# Fitting an antibody to ribosomal protein bL21

A loop methionine, set between a glycine and a proline, is the most distinctive residue of this site on large ribosomal subunit protein bL21 from Spirochaetota. Nearby strands carry both hydrophobic and charged side chains.

Target sequence: MYTICEIKGKQYQIEEGKEYRVDFLNLDKDSEVVINEILLLRSDNGEVKVGMPFISSAKVHLKVVEPLYKDKKVYAFKYKRRKGYRKLKGHRQKYSVIKVEKIEI

Starting antibody Fv: VH: QVQLPESGPRLVKPSETLSLTCSVSGESISNGAALWTWIRQHPGKGLEWIGNIHSSGDTEYSPSLKTRLTISIDTSKNQFYLRLNSATAADTAVYYCARVSLQRAERGLYTPVMDVWGQGTTVTVSS VL: DIVMTQSPLSLPVTPGEPASISCRSSQSLLHPAARNYLDWYLQKPGQSPQLLIYLASYRFSGVPDRFSGSGSGTYFTLKISRVEAEDVGVYYCMQRFQVPPTFGQGTKVEIK

Structure prediction before any mutation:
Amino acid sequence: MYTICEIKGKQYQIEEGKEYRVDFLNLDKDSEVVINEILLLRSDNGEVKVGMPFISSAKVHLKVVEPLYKDKKVYAFKYKRRKGYRKLKGHRQKYSVIKVEKIEI
Amino acid sequence: QVQLPESGPRLVKPSETLSLTCSVSGESISNGAALWTWIRQHPGKGLEWIGNIHSSGDTEYSPSLKTRLTISIDTSKNQFYLRLNSATAADTAVYYCARVSLQRAERGLYTPVMDVWGQGTTVTVSS
Amino acid sequence: DIVMTQSPLSLPVTPGEPASISCRSSQSLLHPAARNYLDWYLQKPGQSPQLLIYLASYRFSGVPDRFSGSGSGTYFTLKISRVEAEDVGVYYCMQRFQVPPTFGQGTKVEIK
């Protein structure tokens, strides 16, 4: 079972039983989250369904497995040779790791 | 490319059933990544969404029309249909069919939009 | 149902000048995911509607860059930087945040 869903402003292509990094949710470990914002769903038999914008009957059940994960520093790159790299600053994007428990139709 | 001509009677008597056909060409109506939609435009007024159907037969209807409305699909004919029971003068409109398909706005951002519309067919409900 | 209110309802324009149309919704169209499910359509005389802008600000394929959309929440704007004669017609905003999707009443743009 495969889907495209929206979580906190970003789209993710996810499958049942797999883990993903998403933007920081600020939830404790083992918290359960239900996502109703499902744009596309592909069933195991290959059938596809799309919403407008969301499939009203579909839900995704998530579990928080790592509440906070900081990625490596990511620099906002600007190509400004005359102004130099002194404006380039490092940021550590915060994530939560979630497990897709169930995609409900 | 993809075309959605509407067809059906141009005149419907009050209390009778308004029935229209949308014939899809240039694409299979069995495309599961699409929704097939009916929209109408009242004389001198704005647009009104009627409902949609997925190739699986799943429908979603405008709440204001739900009790009188049936949308159906025939994948073997590549057509979908509108039936609106108990027609009244308020149902006089130009009726459009439209396709909802997934549009890529940018990398990693998709949204379904009504990207193809039929040419429209005028239906008058009058004695 | 979410009510969409457009202003103005009639907009006479001179070719080459800018034009601006507003659309207000009775409820916020800002999804918690920071997206505005608001689209703009143009219906040219004698034609069916055509998509111009989706998600408040993205231009649909083939739409000239003189068209731009902006706004968030309950207030949205369509701008034409320099109106051309082919831009005449009725402009509609549409929300697809909630079922049923609903349209504004339209803004008729015409050459004065």

All structures and binding outcomes here come from computation, and none has been checked by experiment. Numbering is sequential along each chain. Antibody residues are marked heavy or light, and each mutant is made from, and compared with, the running best.

## Heavy G32R and G108A

Heavy Gly32 in CDR-H1 grazes target Val48, Lys49 and Val50, while heavy Gly108 in CDR-H3 brushes target Gln11. With arginine and alanine in their places, predicted binding is greatly reduced.

No reliable pose emerges. Arginine may crowd the target strand, or either loop may need glycine's flexibility, but the two effects cannot be separated.

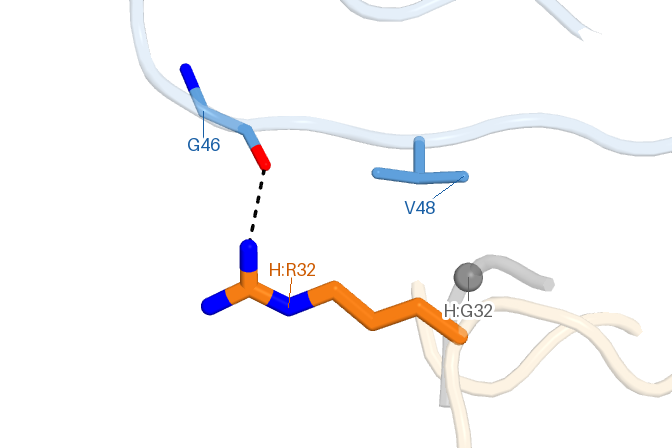
Heavy G32R is shown near target Gly46 and Val48, with the old residue gray, the new one orange and the target's residues blue. Each close-up shows one of several predicted models, with close polar atoms joined by dashes; the text counts only contacts that most of the models share.

## Light A34V

Light Ala34 in CDR-L1 makes slight contact with target Gly9. Valine leaves predicted binding essentially unchanged and is not kept.

The valine skims target Glu6 and Gly9, while light Ala33 stops packing against Gly9. The extra bulk apparently finds little to grip.

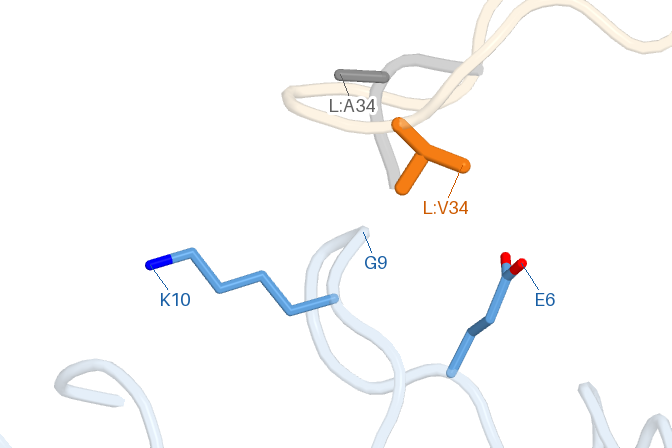
Light A34V is shown with target Glu6, Gly9 and Lys10.

## Heavy H54E

In CDR-H2, heavy His54 lies against target Lys49 and hydrogen-bonds to the backbone of target Val48. Predicted affinity decreases sharply with glutamate.

The complex cannot be modelled with confidence. Although an acid might attract the lysine, glutamate lacks histidine's flat ring and hydrogen-bond donor, which may matter more.

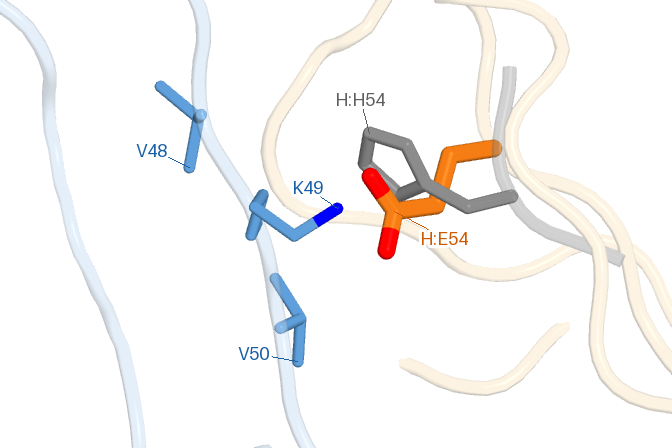
Heavy H54E appears beside target Val48, Lys49 and Val50.

## Light H31Y and R35L

In CDR-L1, light His31 rests on target Glu37 and Phe54. Light Arg35 forms a salt bridge with target Glu6 and a hydrogen bond to the backbone of target Gly9. The double mutation reduces predicted binding.

Its pose is uncertain. Leucine can make neither of arginine's polar interactions, a plausible cause, though the larger tyrosine could also contribute.

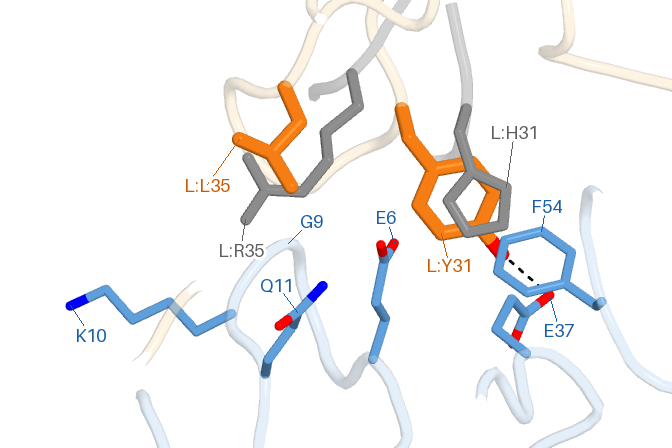
Light H31Y and R35L are drawn with target Glu6, Gly9, Lys10, Gln11, Glu37 and Phe54.

## Light Y37V

Light Tyr37 in CDR-L1 hydrogen-bonds to target Glu6 and leans on target Pro53 and Phe54. With valine, predicted binding is about the same, so the starting design remains the running best.

Valine makes no lasting contact. Heavy Leu102 gains target Leu40 and heavy Pro112 gains target Leu39, while some heavy-chain packing against target Lys49, Met52 and Pro53 disappears. The gains may offset the losses.

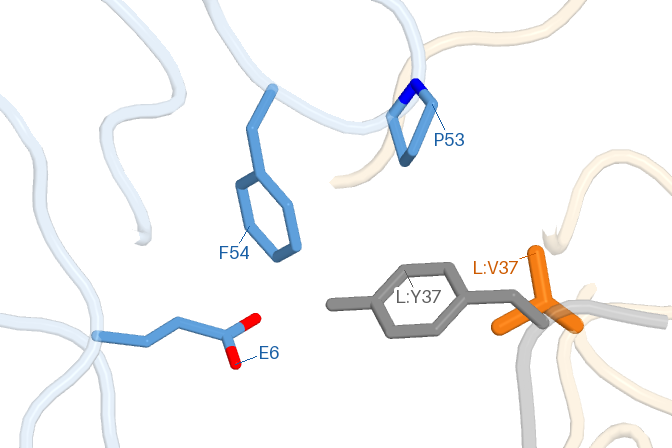
Light Y37V is shown with target Glu6, Pro53 and Phe54.

## Heavy P112Y

Heavy Pro112 in CDR-H3 sits against target Gly51 and Pro53. Tyrosine brings a large decrease in predicted affinity.

No dependable pose remains. A compact proline can approach the target backbone closely and stiffen its own loop, and tyrosine probably sacrifices both advantages.

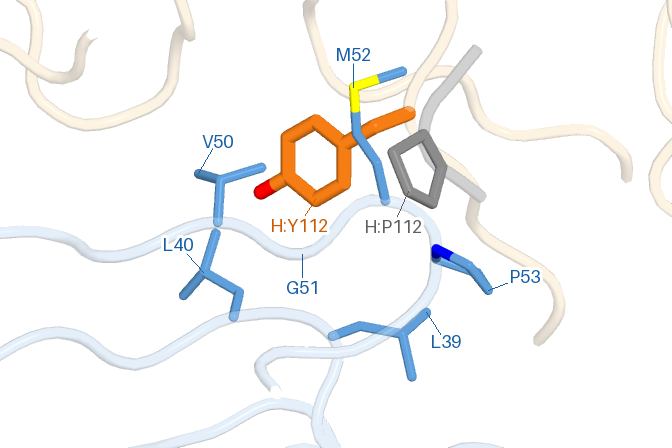
Heavy P112Y appears with target Leu39, Leu40 and Val50 through Pro53.

## Light R96H and V99L

In CDR-L3, light Arg96 only grazes target Met52 and Pro53, and light Val99 has no consistent target contact. Predicted binding is greatly improved, and this mutant becomes the running best.

Light His96 packs against target Met52, while light Leu99 still has no steady partner. Heavy Leu102 gains target Leu40, and heavy Met114 loses Met52. A ring may suit methionine better than a long, charged arginine does, but neither mutation is tested alone.

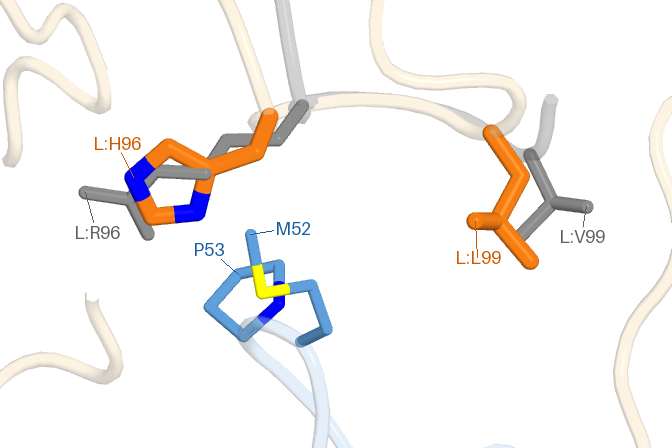
Light R96H and V99L are shown with target Met52 and Pro53.

## Heavy G32A

Heavy Gly32, lightly touching target Val48 through Val50, now receives a methyl group. Predicted affinity increases, and alanine joins the running best.

It only brushes target Val48. Heavy Met114 regains target Met52, while heavy Leu35 loses target Gly51 and heavy His54 loses its backbone hydrogen bond. These contacts do not readily explain the gain. Alanine may steady the loop without arginine's bulk.

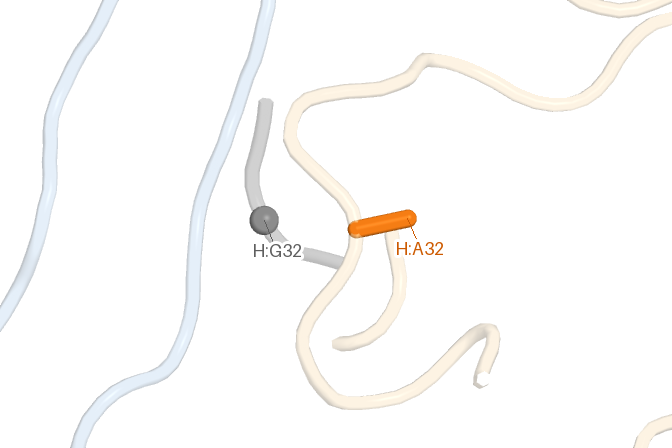
Heavy G32A is shown with the old binder laid onto the new pose and no target residue close enough to draw.

## Heavy A33G and S56D

Heavy Ala33 in CDR-H1 skims target Leu40, Val48 and Val50, and heavy Ser56 in CDR-H2 just reaches target Glu47 and Lys49. Together the mutations reduce predicted binding.

Heavy Asp56 packs against target Lys49 and forms a salt bridge with it. However, heavy Gly33 no longer reaches target Leu40, and heavy Leu102 loses target Val50. Looser hydrophobic packing may outweigh the new charge pair.

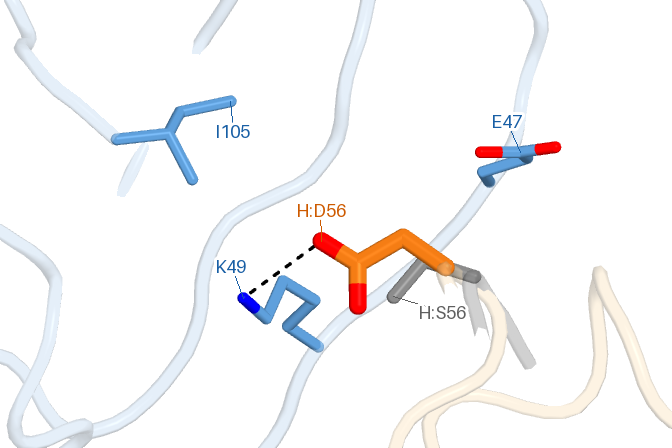
Heavy S56D is drawn with target Glu47, Lys49 and Ile105.

## Heavy S56D

Here only heavy Ser56, at the edge of target Glu47 and Lys49, is replaced. Predicted binding is effectively unchanged, and the mutation is set aside.

The salt bridge to Lys49 forms again, but repulsion from nearby Glu47 may cancel its value. By comparison, heavy A33G is the likely liability in the preceding mutant.

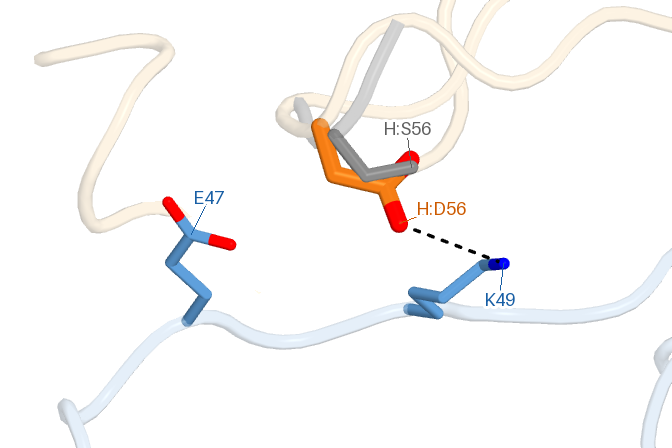
Heavy S56D appears with target Glu47 and Lys49.

## Heavy E60Q

Heavy Glu60 in CDR-H2 has marginal contact with target Ser56. When its acid becomes an amide, predicted affinity decreases steeply.

Glutamine packs against that serine and hydrogen-bonds to the backbone of target Phe54, and the heavy chain gains contacts at target Gly51 and Met52. Yet heavy Pro112 loses target Pro53, light His31 loses Phe54, and light Arg35 loses its salt bridge to target Glu6. Local gains seem to come at the expense of the wider interface.

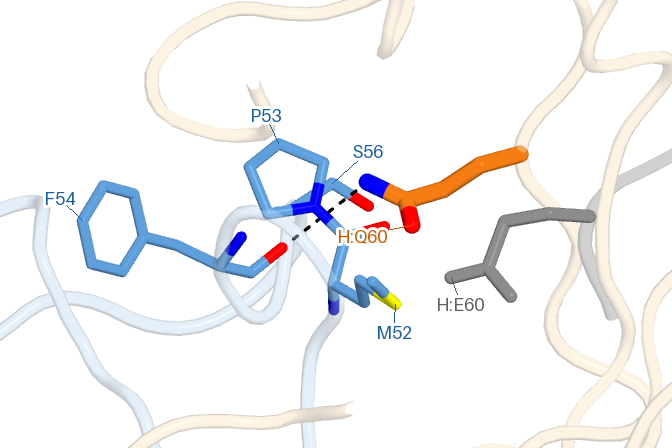
Heavy E60Q is shown with target Met52, Pro53, Phe54 and Ser56.

## Heavy H54Y and D58E

Heavy His54 and Asp58 in CDR-H2 both press against target Lys49, the aspartate also forming a salt bridge. Predicted binding is much reduced in this mutant.

Tyrosine contacts target Lys49 and Val50 and hydrogen-bonds to the Val50 backbone. Glutamate keeps the salt bridge but trades its packing for a hydrogen bond to target Ser57. Meanwhile heavy Leu102 loses Val50 and heavy Pro112 loses target Met52, suggesting that CDR-H3 is displaced.

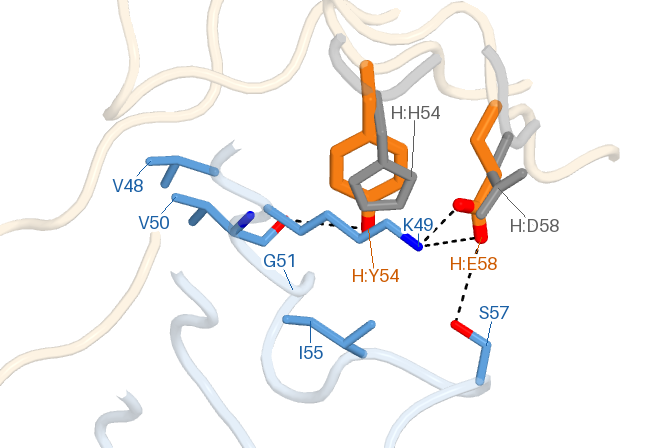
Heavy H54Y and D58E are drawn with target Val48 through Gly51, Ile55 and Ser57.

## Heavy S56D and D58E

These mutations replace heavy Ser56, which grazes target Glu47 and Lys49, and heavy Asp58, the lysine's salt-bridge partner. Predicted affinity stays about level, and the running best stands.

Both new acids pair with Lys49, and heavy Glu58 hydrogen-bonds to target Ser57. A second acid apparently adds little. Since heavy D58E is tolerated here, heavy H54Y is the likelier cause of the preceding loss.

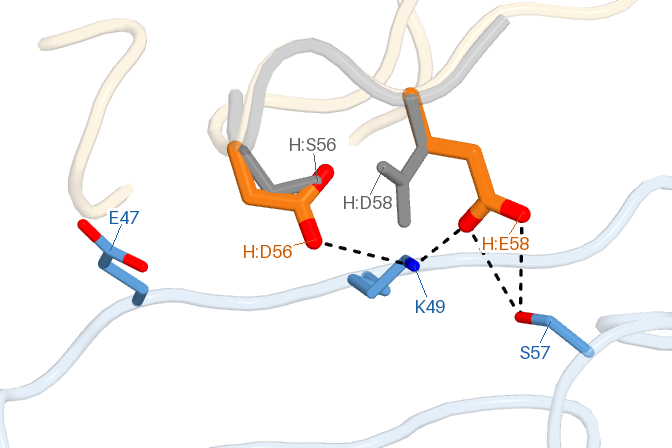
Heavy S56D and D58E appear with target Glu47, Lys49 and Ser57.

## Light R35N

Light Arg35 engages both target Glu6 and the backbone of target Gly9. Asparagine reduces predicted binding.

It hydrogen-bonds to Glu6 but loses the salt bridge and the backbone bond. New packing between heavy Leu109 and target Gln11 does not compensate. Arginine's charge and reach probably both matter.

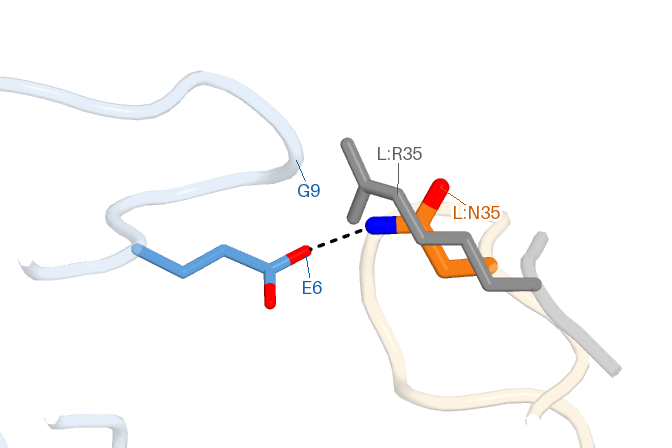
Light R35N is shown with target Glu6 and Gly9.

## The design carrying heavy G32A, light R96H and light V99L

Best design overall: VH: QVQLPESGPRLVKPSETLSLTCSVSGESISNAAALWTWIRQHPGKGLEWIGNIHSSGDTEYSPSLKTRLTISIDTSKNQFYLRLNSATAADTAVYYCARVSLQRAERGLYTPVMDVWGQGTTVTVSS VL: DIVMTQSPLSLPVTPGEPASISCRSSQSLLHPAARNYLDWYLQKPGQSPQLLIYLASYRFSGVPDRFSGSGSGTYFTLKISRVEAEDVGVYYCMQHFQLPPTFGQGTKVEIK

Its predicted binding is greatly improved over the start, with moderate confidence in the modelled interface.

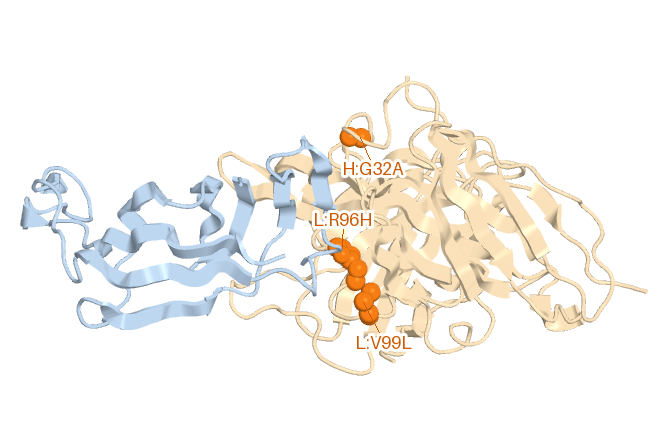
The final complex shows the target in pale blue, the binder in pale orange and the mutated side chains as orange spheres.

## What this target wants

The predictions favor close packing around target Met52, supplied by heavy Val100, Pro112 and Met114 and light Met94 and His96, the last introduced together with light Leu99. Heavy Leu102 covers the hydrophobic patch of target Leu39, Leu40 and Val50. The rings of light His31 and Tyr37 meet target Phe54, although valine can replace the tyrosine.

Among polar contacts, they favor a long, positive light Arg35 facing target Glu6, and heavy His54 plus one acid at heavy 58 facing target Lys49. Alanine appears to suit heavy 32 and 33, and heavy 60 is better left as glutamate than glutamine.

The predictions argue against bulk at heavy 112 and possibly heavy 32, against glutamate and probably tyrosine at heavy 54, and against new polar contacts that cost existing packing.